# Fitting a helical minibinder to the loops of a DUF6438 protein

A phenylalanine followed by three prolines is the landmark of this binding site. It lies in a loop of a DUF6438 domain-containing protein from Mucilaginibacter, which a 63-residue minibinder approaches with two helices.

Target sequence: MFFTILFFLAACNKQSGRNNEITKIEIATGGCFGPCQSTVVSIDSSLSYKYWGGGLSFILPSDTGKKEKLLGYYSAKISRAFWDTLNMKLEHISYKHLDTIYQHSVDDQSLEVFIHYGNKVKRIKAQSASLPDGVGEVLYYIIRSYKIVKPKPTRDTFRFESVQRPFPAPDVRGIRFPPPTKMETGE

Starting binder: SKLAHYRFMKRMYHRRYSIIYYYALEHGADEQVRLQLLHNLEQYNKYNALYREELKEWRRRNQ

Backbone model:
């Protein structure tokens, strides 16, 4: 009995072999010519998960309302194991040594990445198709992590680093939408 | 050219807004449809303004 307890305590002392340096990860996505959603995900070392989902750039109206897209503000707590996984994936792509700009095309989804480590911030601006394959896979794992975390809707609004340019979710409840204007000949 | 580009973008967003608008008249508009209306309207207004300014400049140059 006591030997089994000591064995578990020793294992607990060694369960985390990581001294995670990252304190915050934030990724914002923009629009594209296709059905790209503007989103922001923010995850930090306090195990806080914050998410915002905006509108799509375009899809057919019959396709709107599909439940896989989150709209508005969401939050959750994540497990330490999930946080460790994110840190390990970012270390694997050597995040500190990535370029700060990956922009070789115009129609792909735009990304803005902020990785805080120590007193430093790694900031990356990219087009999705311009990312190295291993890098893109890690960044989109994080962008799509709401499918794993399944955060809950919240009435809180969050300030995100990328939203210092005005990017809060607009309140569309009271907006009146005018009829389309007539197109003039030659327009 | 800039003029042709702005005209194309303006016409594309006008068409998208019109499709979504008339769908919403017939079927109603939930939050996602309303967000699409807003986005495409704002993009149309942006490129319409760009097109109109570039057209004025083109006409002035070609007097």
């Amino acid at each position: 009995m006591f030997f089994t307890i000591l064995f578990f305590l020793a294992a607990c002392n060694k369960q985390s072999g990581r001294n995670n340096e990252i304190t915050k990860i934030e990724i914002a996505t923009g629009g594209c010519f296709g059905p790209c959603q503007s989103t922001v995900v923010s995850i930090d070392s306090s195990l806080s998960y914050k998410y915002w989902g905006g509108g799509l750039s375009f899809i057919l109206p019959s396709d709107t309302g599909k439940k896989e897209k989150l709209l508005g503000y969401y939050s959750a707590k994540i497990s330490r194991a999930f946080w460790d996984t994110l840190n390990m994936k970012l270390e694997h792509i050597s995040y500190k040594h990535l370029d700060t700009i990956y922009q070789h095309s115009v129609d792909d989804q735009s990304l803005e990445v902020f990785i805080h480590y120590g007193n430093k911030v790694k900031r990356i601006k990219a087009q999705s198709a311009s990312l190295p394959d291993g890098v893109g896979e890690v960044l989109y794992y994080i962008i799509r992590s709401y499918k794993i975390v399944k955060p809950k809707p919240t009435r809180d609004t969050f300030r995100f680093e990328s939203v210092q340019r005005p990017f809060p979710a607009p309140d569309v409840r009271g907006i009146r939408f005018p009829p389309p204007t007539k197109m003039e000949t030659g327009e | 050219s800039k003029l042709a580009h702005y005209r194309f973008m303006k016409r594309m967003y006008h068409r998208r807004y019109s499709i979504i608008y008339y769908y919403a008249l017939e079927h109603g508009a939930d939050e996602q449809v309303r967000l699409q209306l807003l986005h495409n309207l704002e993009q149309y207004n942006k490129y319409n303004a760009l097109y109109r300014e570039e057209l004025k400049e083109w006409r002035r140059r070609n007097q």

Nothing here comes from an experiment: both the structures and the effects on binding are computed predictions. Each candidate makes one replacement in the incumbent, the best design so far, and is compared with it.

## 1. Leu35 to Trp

Problem: Could Leu35 to Trp give the binder a tighter hold on the target?

Solution: Yes, a far tighter hold is predicted. In helix 2, leucine touches the target's Gly55 and Val172. Tryptophan keeps both, reaches Trp52, Gly54 and Arg165, and hydrogen-bonds to the Gly55 backbone. Glycines leave a strand's backbone exposed, which probably suits a broad, flat ring. The binder's Gln32 also shifts from target Leu71 to Gly55 and Leu56. This candidate becomes the incumbent.

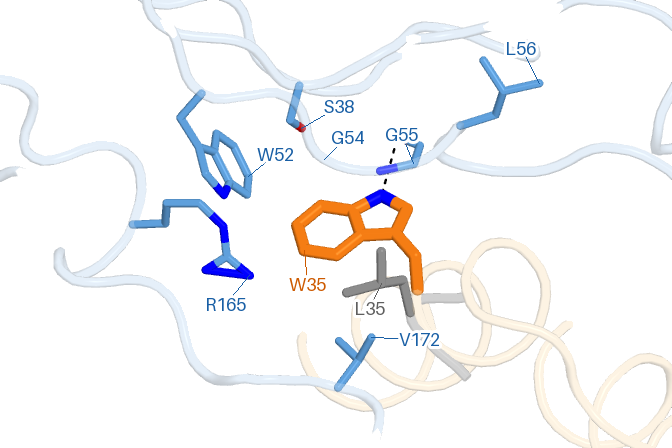
Leu35 to Trp, with the old side chain gray, the new one orange, and target residues including Trp52, Gly55 and Arg165 blue. Each close-up shows one of several predicted models, with close polar atoms joined by dashes; the text counts only contacts that most of the models share.

## 2. Arg7 to Tyr

Problem: Would Arg7 to Tyr count as an affinity-maturing change?

Solution: No, predicted affinity stays flat. The helix 1 arginine hydrogen-bonds to the backbone of Gly186 and Glu187 at the target's very end, while tyrosine only grazes Glu187. Chain ends are often mobile, so these bonds may be worth little. Arg7 stays.

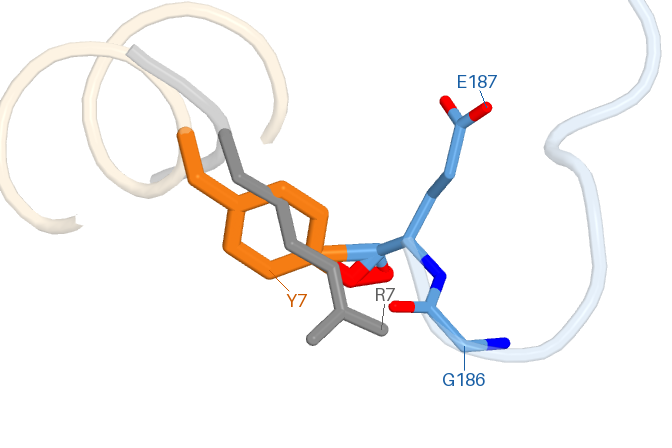
Arg7 to Tyr beside target Gly186 and Glu187.

## 3. Lys10 to Tyr

Problem: What impact does Lys10 to Tyr have on binding strength?

Solution: Computed binding strength is essentially unaffected. This helix 1 position trades a salt bridge with target Glu187 for contact with Met183, and the binder's Arg7 also lets go of Glu187. The exchange may simply be an even one. The incumbent stands.

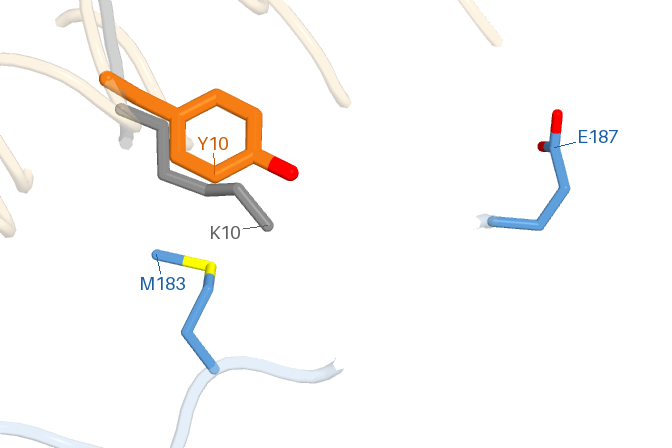
Lys10 to Tyr with target Met183 and Glu187.

## 4. Glu42 to Gln

Problem: Does Glu42 to Gln leave binding intact?

Solution: Yes, modelled binding is essentially untouched. The helix 2 glutamate forms a salt bridge with target Arg165, whereas neutral glutamine finds no lasting partner, and the binder's Leu38 loses touch with target Val172. The charge pair may barely repay the cost of shedding water. Glu42 is kept.

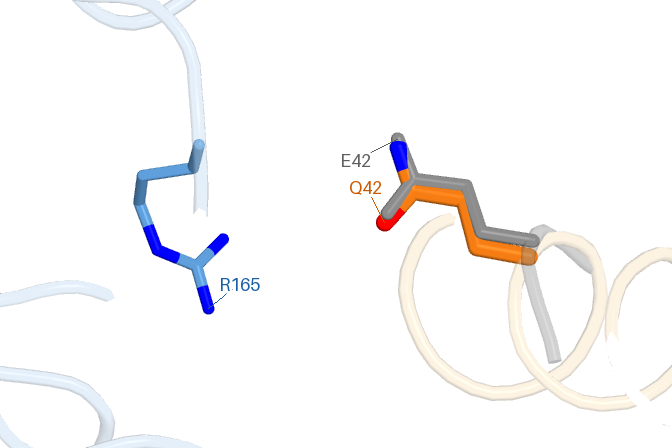
Glu42 to Gln near target Arg165.

## 5. His39 to Phe

Problem: Is binding diminished in the His39 to Phe candidate?

Solution: No, it is predicted to be enhanced. Histidine in helix 2 rests against target Ser57, and phenylalanine keeps that contact while adding Gly31. A nonpolar ring is probably easier to bury between these loops than a polar one. Phe39 joins Trp35 in the incumbent.

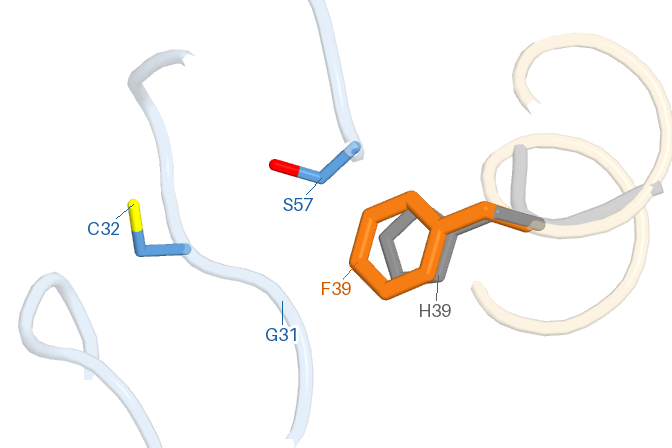
His39 to Phe with target Gly31, Cys32 and Ser57.

## 6. Arg34 to Phe

Problem: Is Arg34 to Phe something I'd regret ordering?

Solution: Probably, since predicted binding gets worse. From helix 2, arginine hydrogen-bonds to the backbone of target Val172 and Ile175 and leans on Val172 and Phe177. Phenylalanine touches the same residues but cannot donate those bonds, a likely cause of the decline. The binder's Trp35 also slips away from target Gly54 and Val172. Arg34 stays.

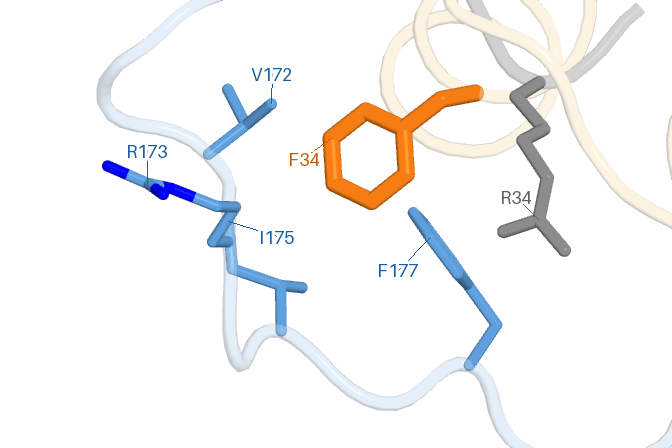
Arg34 to Phe against target Val172, Arg173, Ile175 and Phe177.

## 7. Lys10 to Tyr, with Phe39 present

Problem: Could Lys10 to Tyr tighten the hold now that the incumbent carries Phe39?

Solution: No, the modelled hold stays similar. The salt bridge to target Glu187 disappears again, and tyrosine merely brushes Met183, while the binder's Ile19 picks up target Pro61. That salt bridge looks dispensable in both backgrounds. The incumbent is unchanged.

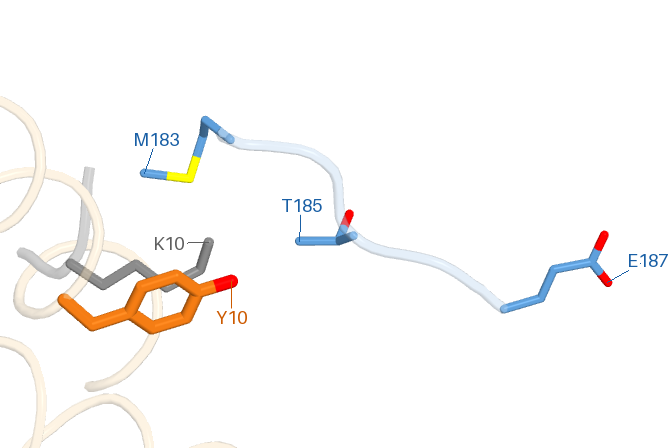
Lys10 to Tyr near target Met183, Thr185 and Glu187.

## 8. Tyr23 to Ser

Problem: Would Tyr23 to Ser mature the binder's affinity?

Solution: No, computed affinity stays flat. The helix 1 tyrosine lies against target Pro61, but the much shorter serine makes no stable contact. The binder's Arg16 also loses its hydrogen bond to the backbone of target Phe33, at no evident cost. Tyr23 remains.

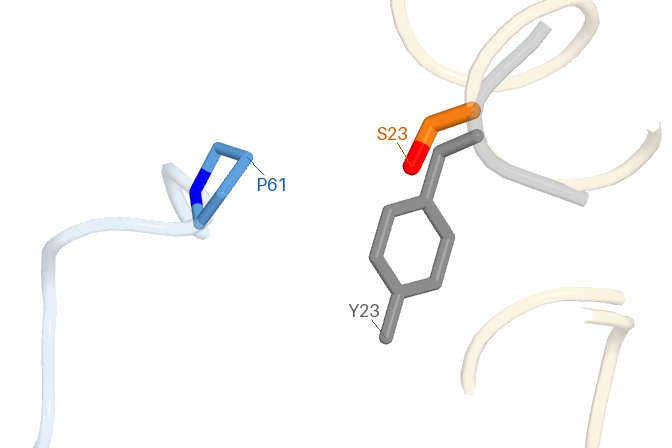
Tyr23 to Ser beside target Pro61.

## 9. Tyr23 to Gly

Problem: How does Tyr23 to Gly affect binding strength?

Solution: Predicted strength is about the same. Removing the side chain gives up target Pro61, and other helix 1 contacts shuffle: Tyr13 gains target Phe33, for example, while Tyr17 loses target Phe177. Together with serine, this suggests that the ring at position 23 contributes little. The incumbent stands.

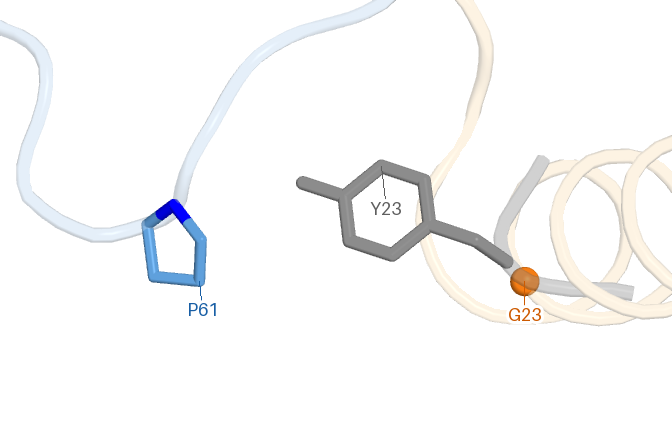
Tyr23 to Gly beside target Pro61.

## 10. Leu37 to Gln

Problem: Does Leu37 to Gln leave binding intact?

Solution: Yes, it is essentially untouched in the prediction. Both side chains reach from helix 2 to target Phe177, so glutamine's methylene groups may stand in for leucine. Elsewhere, the binder's Lys10 moves from target Glu187 to Thr185. Leu37 is retained.

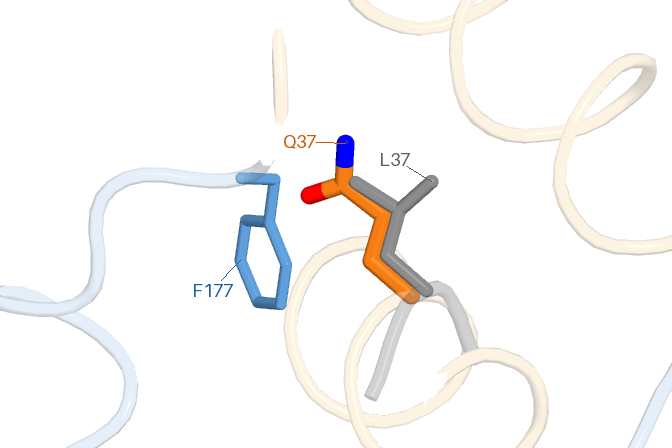
Leu37 to Gln against target Phe177.

## 11. Leu38 to Val

Problem: Is binding diminished in the Leu38 to Val candidate?

Solution: Yes, modelled binding is diminished. Leucine in helix 2 nestles against target Ile175 and Phe177. Valine keeps Phe177 but touches Val172 instead of Ile175, and the salt bridge from binder Glu42 to target Arg165 breaks. Shorter and branched nearer the backbone, valine probably fits this nonpolar patch less well. Leu38 stays.

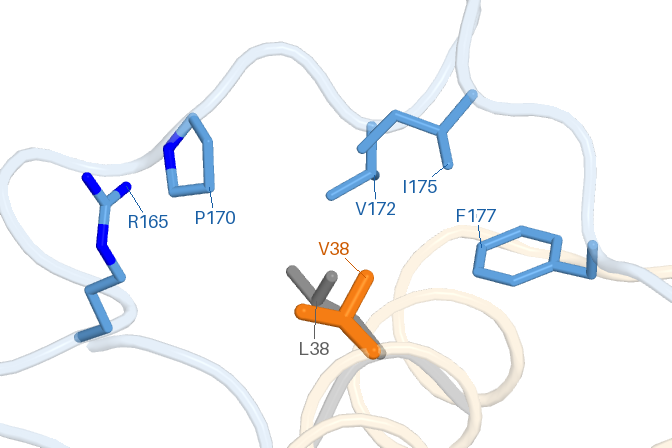
Leu38 to Val among target Val172, Ile175 and Phe177.

## 12. Met12 to Arg

Problem: Would I regret ordering Met12 to Arg?

Solution: No, it improves predicted binding. Arginine preserves this helix 1 position's contact with target Phe33 and adds a salt bridge to Asp107. Its hydrocarbon stem and charged tip seem to suit an aromatic ring with an acid nearby. Among other shifts, the binder's Tyr13 meets Phe33 as Met9 leaves it, and binder Phe39 reaches target Cys32. Arg12 enters the incumbent.

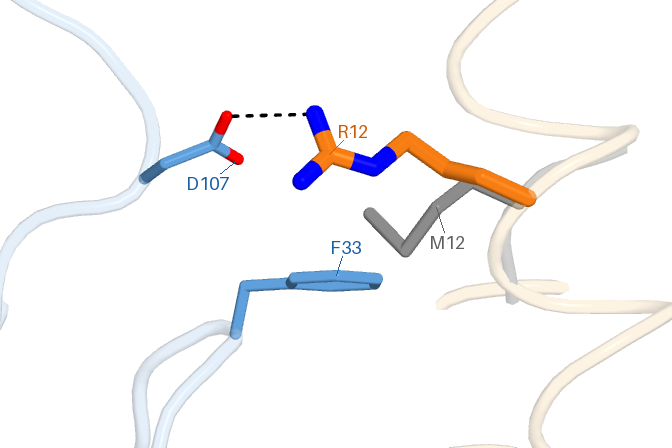
Met12 to Arg with target Phe33 and Asp107.

## 13. Tyr13 to Lys

Problem: Could Tyr13 to Lys give the binder a tighter hold?

Solution: No, the predicted hold is far looser. Tyrosine in helix 1 sits against target Phe33. With lysine, the binder cannot be placed reliably, so there are no new contacts to interpret. Putting a charge where two aromatic residues meet is a plausible cause, but only a guess. Tyr13 is kept.

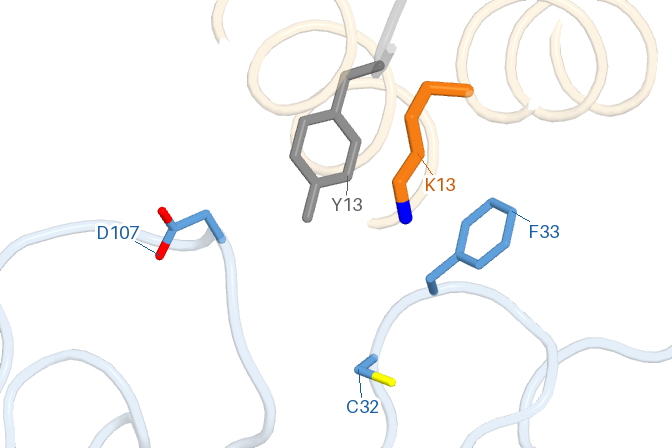
Tyr13 to Lys with target Cys32, Phe33 and Asp107.

## 14. Leu38 to His

Problem: Would Leu38 to His be an affinity-maturing change?

Solution: No, it sharply erodes computed affinity. Histidine retains target Ile175 and Phe177 and even adds Pro170 and Val172, so the extent of contact does not explain the loss. Burying a polar ring among nonpolar groups is probably costly. Taken with valine, this suggests that both shape and hydrophobicity matter here. Leu38 stays.

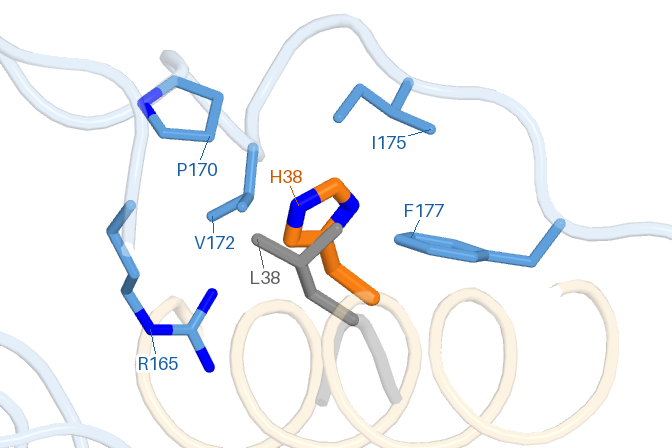
Leu38 to His among target Pro170, Val172, Ile175 and Phe177.

## 15. Trp35 to Leu

Problem: What does Trp35 to Leu, a return to the starting residue, do to binding strength?

Solution: Predicted strength decreases greatly. Leucine touches target Pro170 and Val172 but abandons Trp52, Gly54, Gly55 and Arg165. On the other helix, Arg12 loses its salt bridge to target Asp107 and Tyr13 parts from target Phe33, hinting that tryptophan helps seat the whole binder. Trp35 remains.

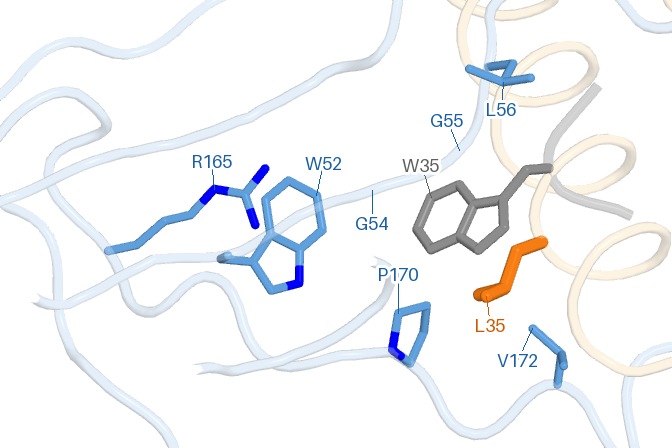
Trp35 to Leu with target Trp52, Gly54, Gly55, Arg165, Pro170 and Val172.

## 16. Gln36 to Phe

Problem: Does Gln36 to Phe leave binding intact?

Solution: No, it is predicted to impair binding severely. The helix 2 glutamine lies against target Phe58 and hydrogen-bonds to the Ile59 backbone. The phenylalanine candidate yields no trustworthy arrangement of the complex, so the cause is uncertain, though a bulkier side chain unable to make that bond may not fit. Gln36 is kept.

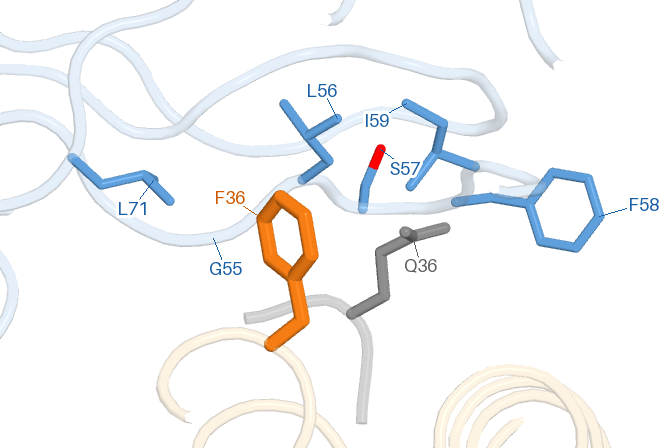
Gln36 to Phe near target Ser57, Phe58 and Ile59.

## 17. Tyr51 to Thr

Problem: Is binding diminished in the Tyr51 to Thr candidate?

Solution: No, modelled binding stays about level. This helix 2 tyrosine only skims target Glu187, and threonine has no persistent contact. The binder's Arg11 also stops resting against Glu187. The position appears peripheral, and the incumbent stands.

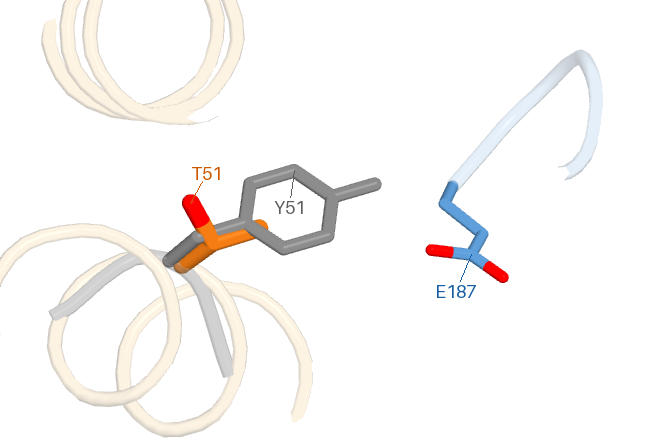
Tyr51 to Thr near target Glu187.

## The resulting design

The best design carries Leu35 to Trp, His39 to Phe and Met12 to Arg. It is predicted to bind far better than the starting binder, and its interface is modelled with confidence.

Final binder: SKLAHYRFMKRRYHRRYSIIYYYALEHGADEQVRWQLLFNLEQYNKYNALYREELKEWRRRNQ

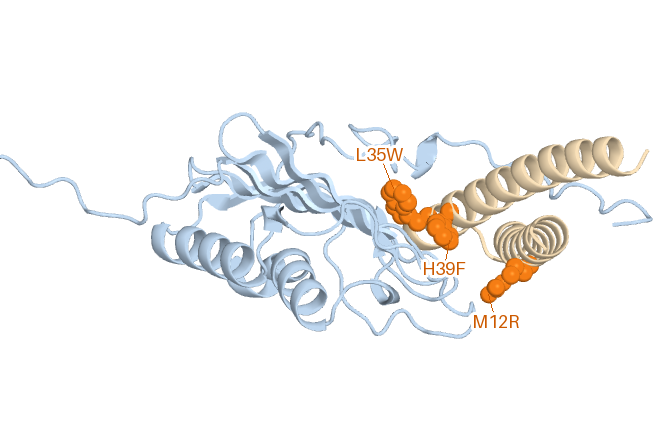
The final complex, with the target pale blue, the binder pale orange, and the replaced side chains Arg12, Trp35 and Phe39 as orange spheres.

## What this target wants

On helix 2, the predictions favor a broad aromatic side chain at position 35, where tryptophan covers the target's Trp52, Gly54 and Gly55, and a nonpolar ring at 39. Position 38 does best with leucine against target Ile175 and Phe177. Among these hydrophobic residues, Arg34 and Gln36 supply hydrogen bonds to the backbone of target loops.

On helix 1, the predictions favor an aromatic residue at 13 against target Phe33, and arginine at 12 to reach both Phe33 and Asp107. The binder's Tyr17, Tyr21 and Tyr22 line the target's Pro178 to Pro180 stretch, although no candidate tests their importance.

The replacements tried at binder positions 7, 10, 23, 37, 42 and 51 make little predicted difference, and contacts with the target's terminal Glu187 seem to offer little. The choices to avoid, as modelled, are shrinking Trp35 to leucine, putting valine or histidine at 38, placing lysine at 13, and trading the hydrogen-bonding side chains at 34 or 36 for phenylalanine.